Mutating a nanobody against a Campylobacter RelE/ParE family toxin

The target, a type II toxin-antitoxin system RelE/ParE family toxin from an unclassified Campylobacter: MRKITYNSRFESEILGIVEFIARRDGFARAEKLYNEIYAKIAKIPYMPFAYRLDPMANDKNTRDLIYKGFVVPFYISSDKIEILGIYKANLWSGGQNYDMP

The starting binder, a nanobody (VHH): QVQLVESGGRLVQTGGSLRLSCAASGDTFSIKSMGWFRQAPGKEREFVAAIVWSGDFTYYADSVAGRFTISRDNAKNTVALQMNSLKPEDTAIYYCAASKRLLTSSGVDYWGQGTQVTVSS

Co-folded model of the target and the binder:
Amino acid sequence: MRKITYNSRFESEILGIVEFIARRDGFARAEKLYNEIYAKIAKIPYMPFAYRLDPMANDKNTRDLIYKGFVVPFYISSDKIEILGIYKANLWSGGQNYDMP
Amino acid sequence: QVQLVESGGRLVQTGGSLRLSCAASGDTFSIKSMGWFRQAPGKEREFVAAIVWSGDFTYYADSVAGRFTISRDNAKNTVALQMNSLKPEDTAIYYCAASKRLLTSSGVDYWGQGTQVTVSS
Repeated sequence: MRKITYNSRFESEILGIVEFIARRDGFARAEKLYNEIYAKIAKIPYMPFAYRLDPMANDKNTRDLIYKGFVVPFYISSDKIEILGIYKANLWSGGQNYDMP
Repeated sequence: QVQLVESGGRLVQTGGSLRLSCAASGDTFSIKSMGWFRQAPGKEREFVAAIVWSGDFTYYADSVAGRFTISRDNAKNTVALQMNSLKPEDTAIYYCAASKRLLTSSGVDYWGQGTQVTVSS
């Protein structure tokens, strides 16, 4: 199976999301989401091409994991899966989004 | 290749205060968060508090929220835990912990040796 690597952008973005949720809803809820996202990522190598094509990448090797309104784009190479980032799909709502810098 | 060294554990009275310190040394550039866990006799180790290394984000277990404060010292690679309004239930070995990611109940990369805190009634 392909190895998973994490881009520094993803590592920064997931911490920002955790901070936002922890401040609003408490750390327990943020920790649960954090663990669930990593658990979903761990399943990607089983069937990486079963995930939807990333509509912004125009590339058959860039796919999205979608979970609870979060989008986790990743790139499939011959020997690895690179996790590129994470963002909340709803970018319009200023009161409910998890805007990333 | 990261060592964590705790200090400050001792006997205090109920309602008292205590400050713990943890110094990190070695290859510390990979650390993203540091914090504290504790283990009371006969119980599992539990999360207490953490701080994200790059910033001002702190988080706490419900049992200590409002009583404990974690901070990052201007001294390099050091975190502190200020423990106020101490209760007998806070009696435990306190372990410094560090993570290359988010410090969570299951996500610890480095552990300290522990420092004993005893709160008497």

The site is a largely helical surface of the toxin, where hydrophobic L15, V18, F27 and Y34 lie alongside acidic E19 and E31. The nanobody reaches it with F57 and Y59 from its CDR2 loop, and with R101, L102, T104 and S105 from CDR3. Residues are numbered sequentially along each chain, without an antibody numbering scheme.

Every structure and binding change here is a computed prediction, not an observation. Each mutant is built on, and compared with, the best design so far, which we call the reference.

Q: Say whether S106T, in the binder's CDR3, raises predicted binding.

A: It doesn't; binding is about flat in the model. S106 only grazes the target's N35, and threonine, which adds a methyl group, finds no lasting partner. This looks like the rim of the interface. The starting design remains the reference.

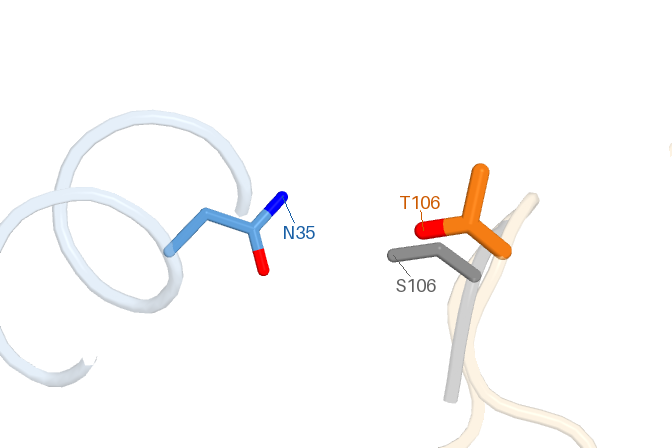
S106T near target N35, with the old side chain in gray, the new one in orange and the target's residues in blue. Only one of the repeated predictions is pictured each time, with dashes for its possible hydrogen bonds; the description keeps to bonds found in a majority of the models.

Q: So if I introduce F57I in CDR2, with L102I and T104A in CDR3, does predicted binding go down?

A: Yes, it drops sharply. In the reference, F57 rests on target V18, E19 and A22, L102 on target L15, V18, F27 and Y34, and T104 on target E31 and Y34. The mutant cannot be placed reliably on the toxin. It loses a ring, moves a branch point and shortens a side chain all at once, so we cannot assign the blame. None of these mutations is kept.

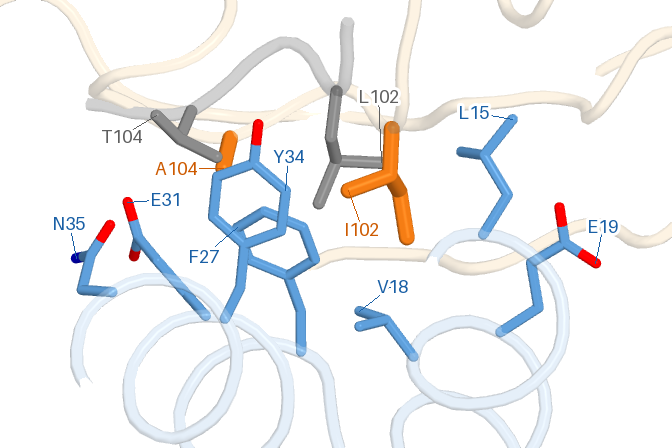
L102I and T104A, with target residues including L15, V18, F27, E31 and Y34.

Q: Is F57M, on its own, harmful or helpful?

A: Harmful, the prediction says. Methionine is still hydrophobic, but it puts a flexible chain where a flat ring lay against target V18, E19 and A22. Perhaps that surface needs the ring's shape, though the mutant gives no dependable structure to check. F57 stays.

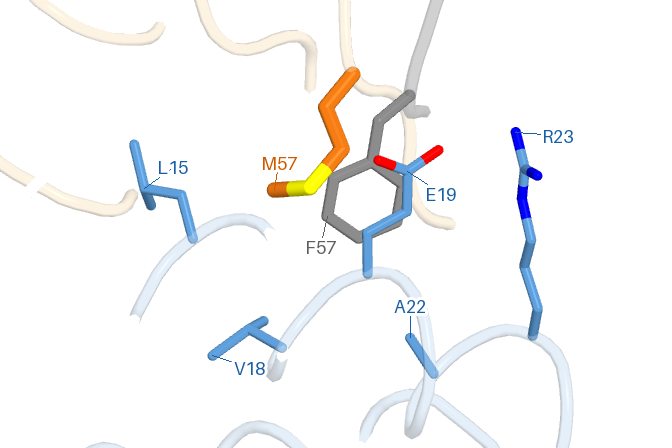
F57M beside target L15, V18, E19, A22 and R23.

Q: Say whether F57Y raises predicted binding.

A: It doesn't; it lowers it. Tyrosine keeps the ring and adds a hydroxyl, so being aromatic is apparently not enough. The polar group may be hard to accommodate near target V18, E19 and A22, but how this mutant sits is uncertain. We keep phenylalanine.

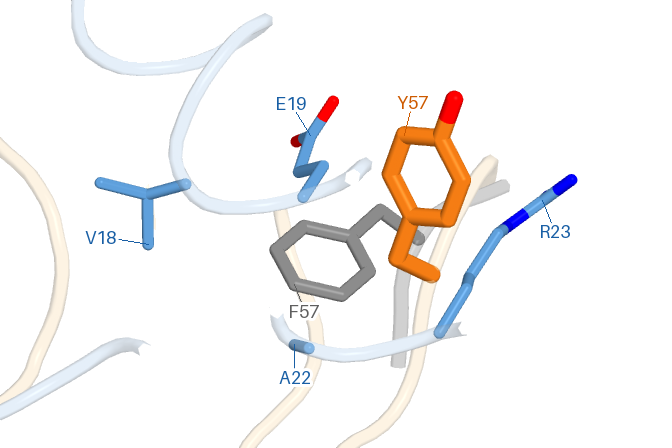
F57Y beside target V18, E19, A22 and R23.

Q: So if I introduce Y59D in CDR2, does modelled binding go down?

A: Yes, and by a lot. Y59 lies against the target's F27, and with aspartate the model finds no convincing arrangement. A short, charged side chain is a poor partner for a phenyl ring, and negative charge is probably unwelcome at an already acidic site. Y59 stays.

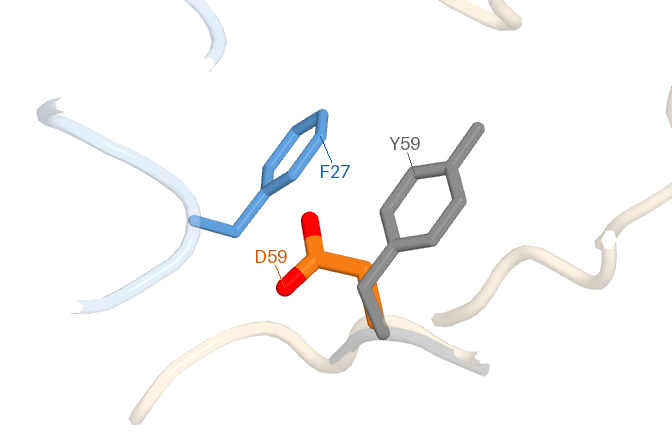
Y59D near target F27, with the mutant laid onto the reference's pose.

Q: Is R101Y, in CDR3, harmful or helpful?

A: Harmful, going by the computation. R101 leans on target Y6 and Y38, and one might expect another tyrosine to suit such neighbours. A rigid ring may fail to fit where arginine can bend, but with no trustworthy placement that is a guess. The reference is unchanged.

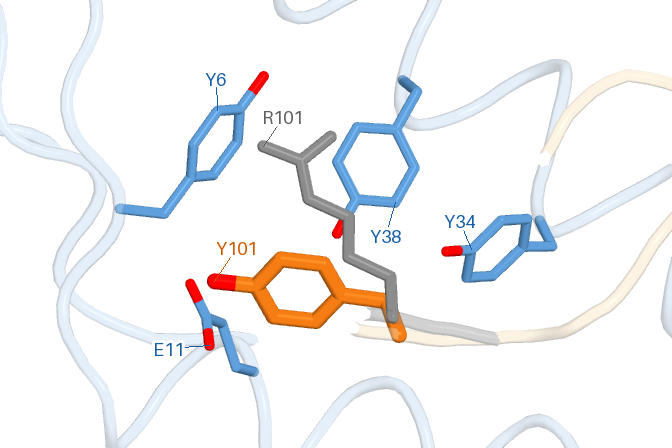
R101Y laid onto the reference's pose, among target Y6, E11, Y34 and Y38.

Q: Say whether T104N, in CDR3, raises predicted binding.

A: It does. Threonine sits against target E31 and Y34, whereas asparagine gives up Y34, stays against E31 and hydrogen-bonds to it. Its amide reaches farther than threonine's hydroxyl, which plausibly suits the carboxylate. Elsewhere, binder R101 gains a salt bridge to target E11 and binder S105 loses its backbone hydrogen bond to E31, so the benefit may involve the wider loop. This mutant becomes the reference.

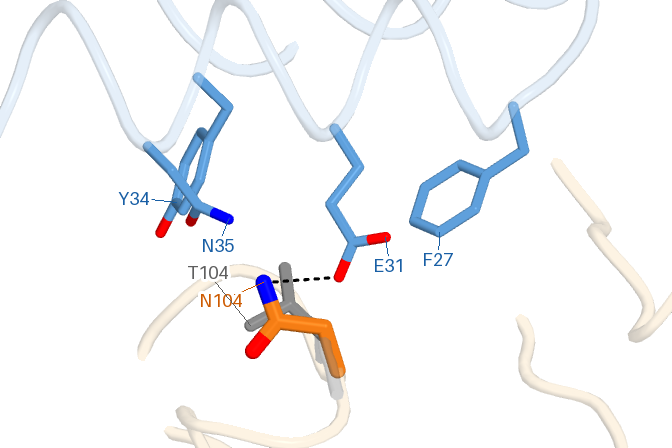
T104N among target F27, E31, Y34 and N35.

Q: So if I introduce G55R in CDR2, does computed binding go down?

A: No, it goes up. Glycine has no side chain and makes no sustained contact here. Arginine reaches the target's L15 and forms a salt bridge with its E19. A hydrocarbon stem with a positive tip seems well matched to a spot where a hydrophobic residue adjoins an acidic one. G55R joins T104N in the reference.

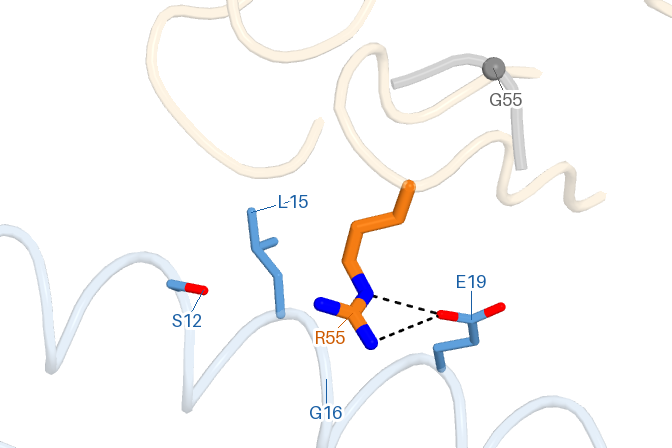
G55R near target S12, L15, G16 and E19, with the earlier binder laid onto the mutant's pose.

Q: Is F57L harmful or helpful?

A: Very harmful, by prediction. Phenylalanine spans target V18, E19 and A22, while leucine holds on to E19 alone and loses the hydrophobic partners. Together with methionine and tyrosine, this suggests that the position wants a side chain that is broad, flat and nonpolar all at once. F57 is retained.

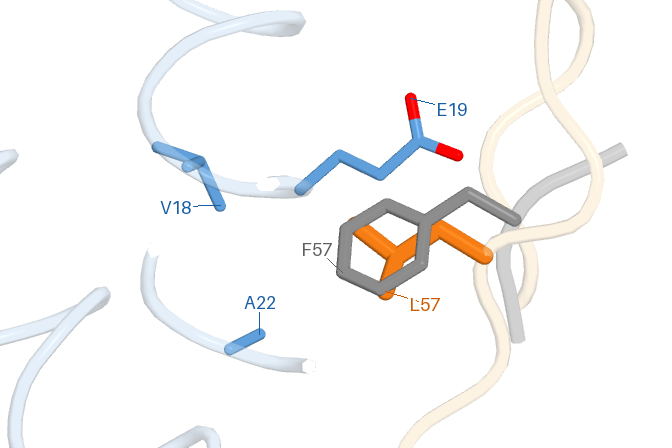
F57L beside target V18, E19 and A22.

Q: Say whether L102Q, in CDR3, raises modelled binding.

A: It doesn't; it lowers it greatly. L102 nestles among target L15, V18, F27 and Y34, with a backbone hydrogen bond to Y34. Glutamine is of broadly similar size but polar, and burying an amide in that patch probably costs more in lost water contacts than it earns. No reliable complex emerges, and L102 stays.

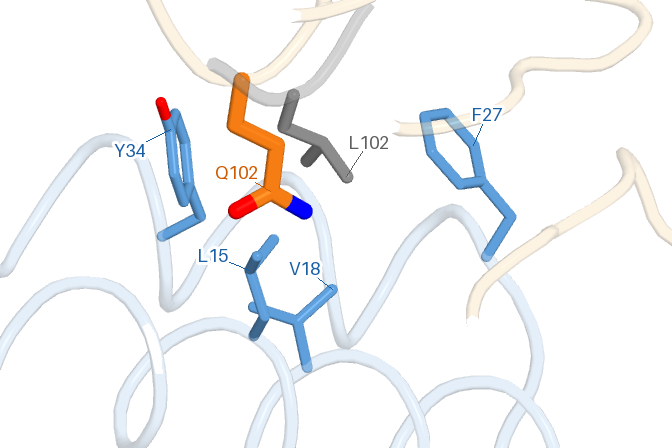
L102Q among target L15, V18, F27 and Y34.

Q: So if I introduce Y59H, does predicted binding go down?

A: Yes, it drops. Histidine still meets the target's F27, as tyrosine does, but binder F57 now touches F27 too and leaves target V18. The smaller, more polar ring may cover F27 less well and let the neighbouring packing slip. We keep tyrosine.

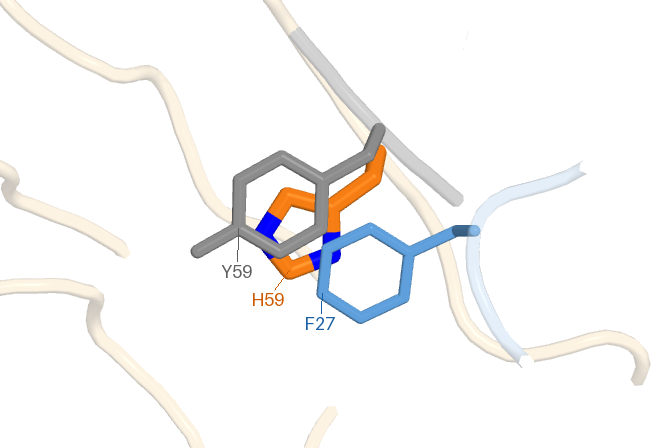
Y59H beside target F27.

Q: Is L103K, in CDR3, harmful or helpful?

A: Severely harmful, in the model. L103 only brushes the target's F27, and the mutant has no well-defined placement, so the contacts don't explain a loss this large. One possibility is that a hydrophobic residue here supports the shape of the loop and a charged one cannot. L103 stays.

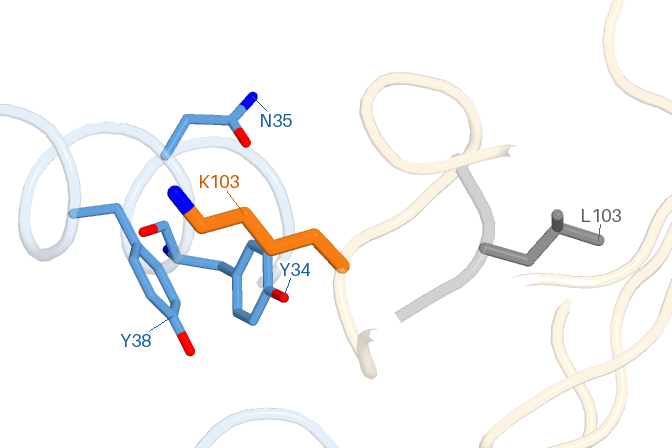
L103K laid onto the reference's pose, near target Y34, N35 and Y38.

Q: Say whether R55F and F57L in CDR2, together with L102F in CDR3, raise predicted binding.

A: They don't; they lower it steeply, and the binder's position becomes uncertain. R55F removes the charge that pairs with target E19, and L102F puts a larger ring into the patch around target V18 and Y34. But F57L is already very costly alone, so we learn little about either companion. The reference stands.

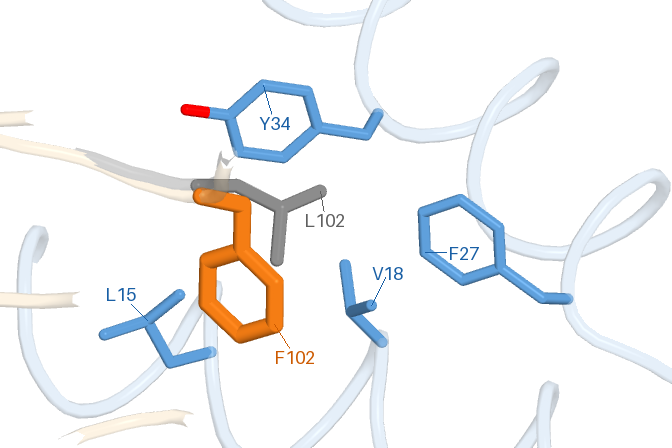
L102F laid onto the reference's pose, among target L15, V18, F27 and Y34.

Q: So if I introduce R101L, does computed binding go down?

A: No, it goes up. In the current reference, R101 rests only on target Y38. Leucine settles instead against target E11, L15 and Y34, although binder L102 loses its backbone hydrogen bond to Y34. Since tyrosine fares poorly here on the starting design, the likely advantage is a compact aliphatic shape that extends the hydrophobic packing. R101L enters the reference.

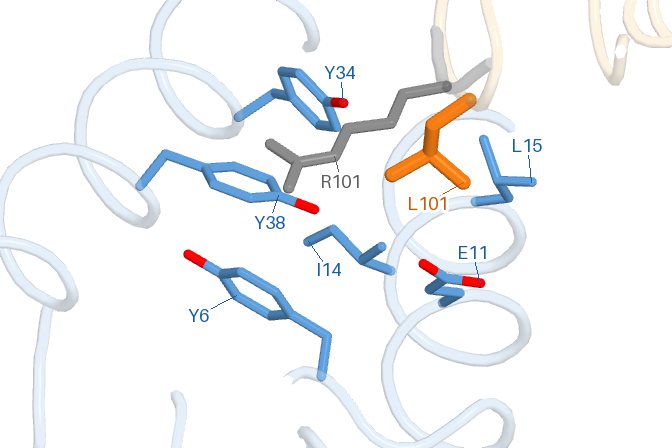
R101L among target Y6, E11, I14, L15, Y34 and Y38.

Q: Is Y59W harmful or helpful?

A: Strongly harmful, as modelled. Tryptophan keeps the contact with target F27, but the binder shifts on the toxin. Binder L101 comes away from target L15 and Y34, and binder N104 loses a hydrogen bond that it makes to target N35 in the reference. The bulkier ring seems to fit only at the expense of CDR3. Y59 stays.

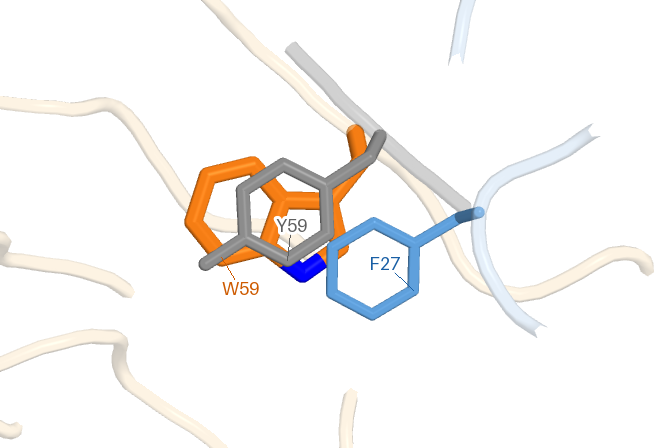
Y59W beside target F27.

Q: Say whether L103V raises predicted binding.

A: It doesn't; the prediction is essentially flat. Valine, like leucine, just skims the target's F27, and a new contact between binder N104 and F27 brings no clear benefit. Set beside lysine, this suggests that hydrophobic character matters more here than exact size. The reference keeps leucine.

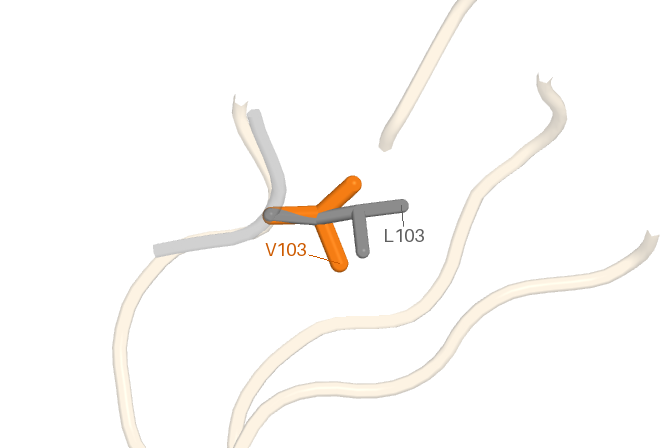
L103V, with no target residue close enough to be drawn.

Q: So if I introduce V52I and W53F in CDR2, with S106T in CDR3, does modelled binding go down?

A: No, it goes up. V52 hardly reaches the target's L15, while isoleucine, one carbon larger, packs against it. Position 53 makes no persistent contact with either ring, and position 106 stays at the fringe of target N35. Binder R55 adds packing on target G16 and E19, and binder F57 trades target V18 for R23. V52I is a tempting explanation, but no mutant isolates it. All three mutations pass into the reference.

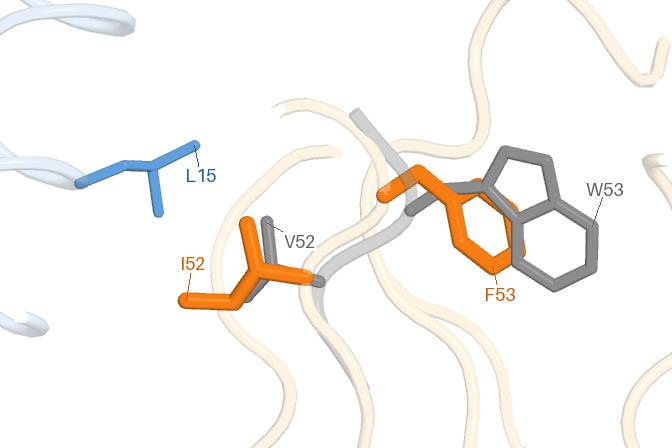
V52I and W53F, shown with target L15.

Q: Is T58P, in CDR2, harmful or helpful?

A: Neither, as far as the prediction can tell. Neither threonine nor proline engages the target steadily. Binder R55 loses its packing on target L15, yet the loop appears to tolerate proline's constrained backbone. T58 stays.

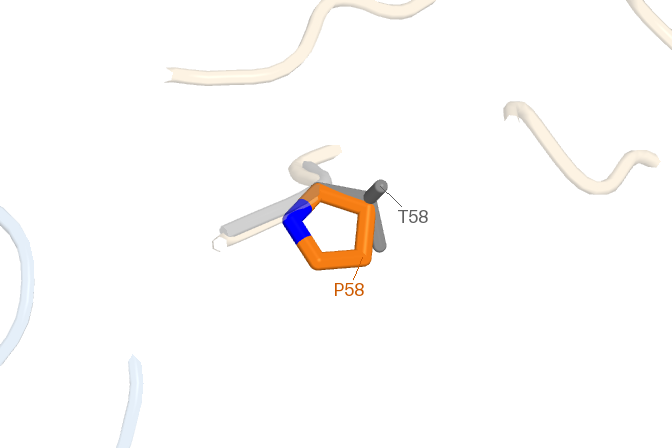
T58P, with no target residue near enough to appear.

Q: Say whether L103V, made on the present reference, raises predicted binding.

A: It doesn't; computed binding is again about level. Both side chains make only glancing contact with target F27, so the changes at binder positions 52, 53 and 106 seem to create no preference between them. Leucine is retained.

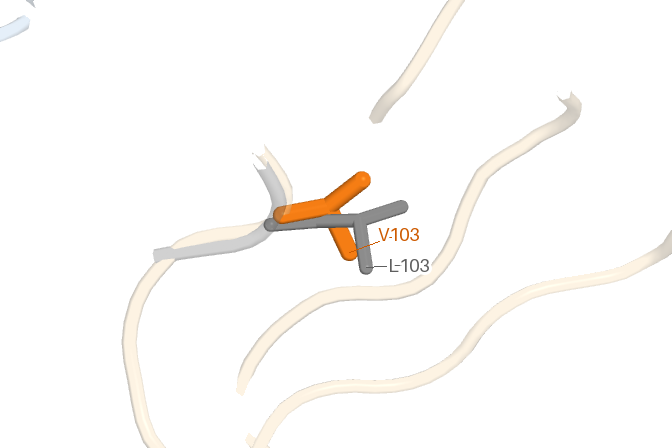
L103V on this reference, with no target residue within drawing range.

The best design overall carries V52I, W53F, G55R, R101L, T104N and S106T. It is predicted to bind far better than the starting design, and its interface is modelled with confidence.

Its sequence: QVQLVESGGRLVQTGGSLRLSCAASGDTFSIKSMGWFRQAPGKEREFVAAIIFSRDFTYYADSVAGRFTISRDNAKNTVALQMNSLKPEDTAIYYCAASKLLLNSTGVDYWGQGTQVTVSS

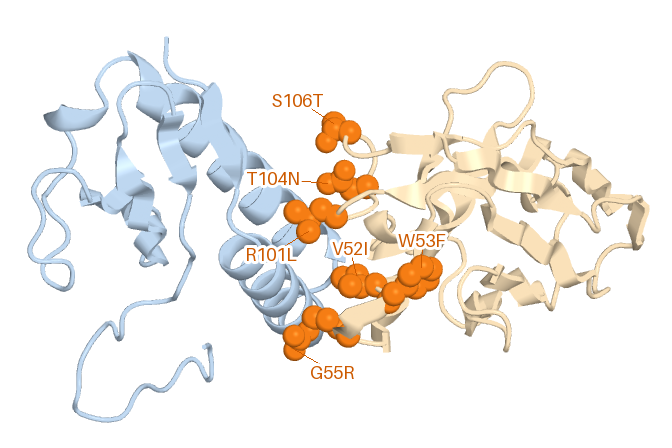
The whole final complex, with the target in pale blue, the binder in pale orange and the side chains that differ from the start as orange spheres.

What, then, does this target want? At the centre, the predictions favor aliphatic side chains on its hydrophobic patch. Binder L102 covers target L15, V18, F27 and Y34, binder L101 adds packing on target E11, L15 and Y34, and binder I52 also meets L15. Alongside them, the predictions favor particular rings: phenylalanine at binder position 57, against target E19, A22 and R23, and tyrosine at 59, against target F27. Every replacement tried at those two positions lowers predicted binding.

Around that core, the favored design answers the target's acids with positive charges and hydrogen-bond donors. Binder R55 forms a salt bridge with target E19, and binder K32, unmutated in CDR1, forms one with target E11. Binder N104 lies against target F27 and E31 and hydrogen-bonds to N35, while binder S105 is once more hydrogen-bonded to target E31.

The predictions argue against a polar side chain at binder position 102, a tyrosine at 101, and an acidic or oversized residue at 59. They tolerate the changes tried at 58 and 106, and accept valine but not lysine at 103, so even a residue that scarcely meets the target may need to stay hydrophobic.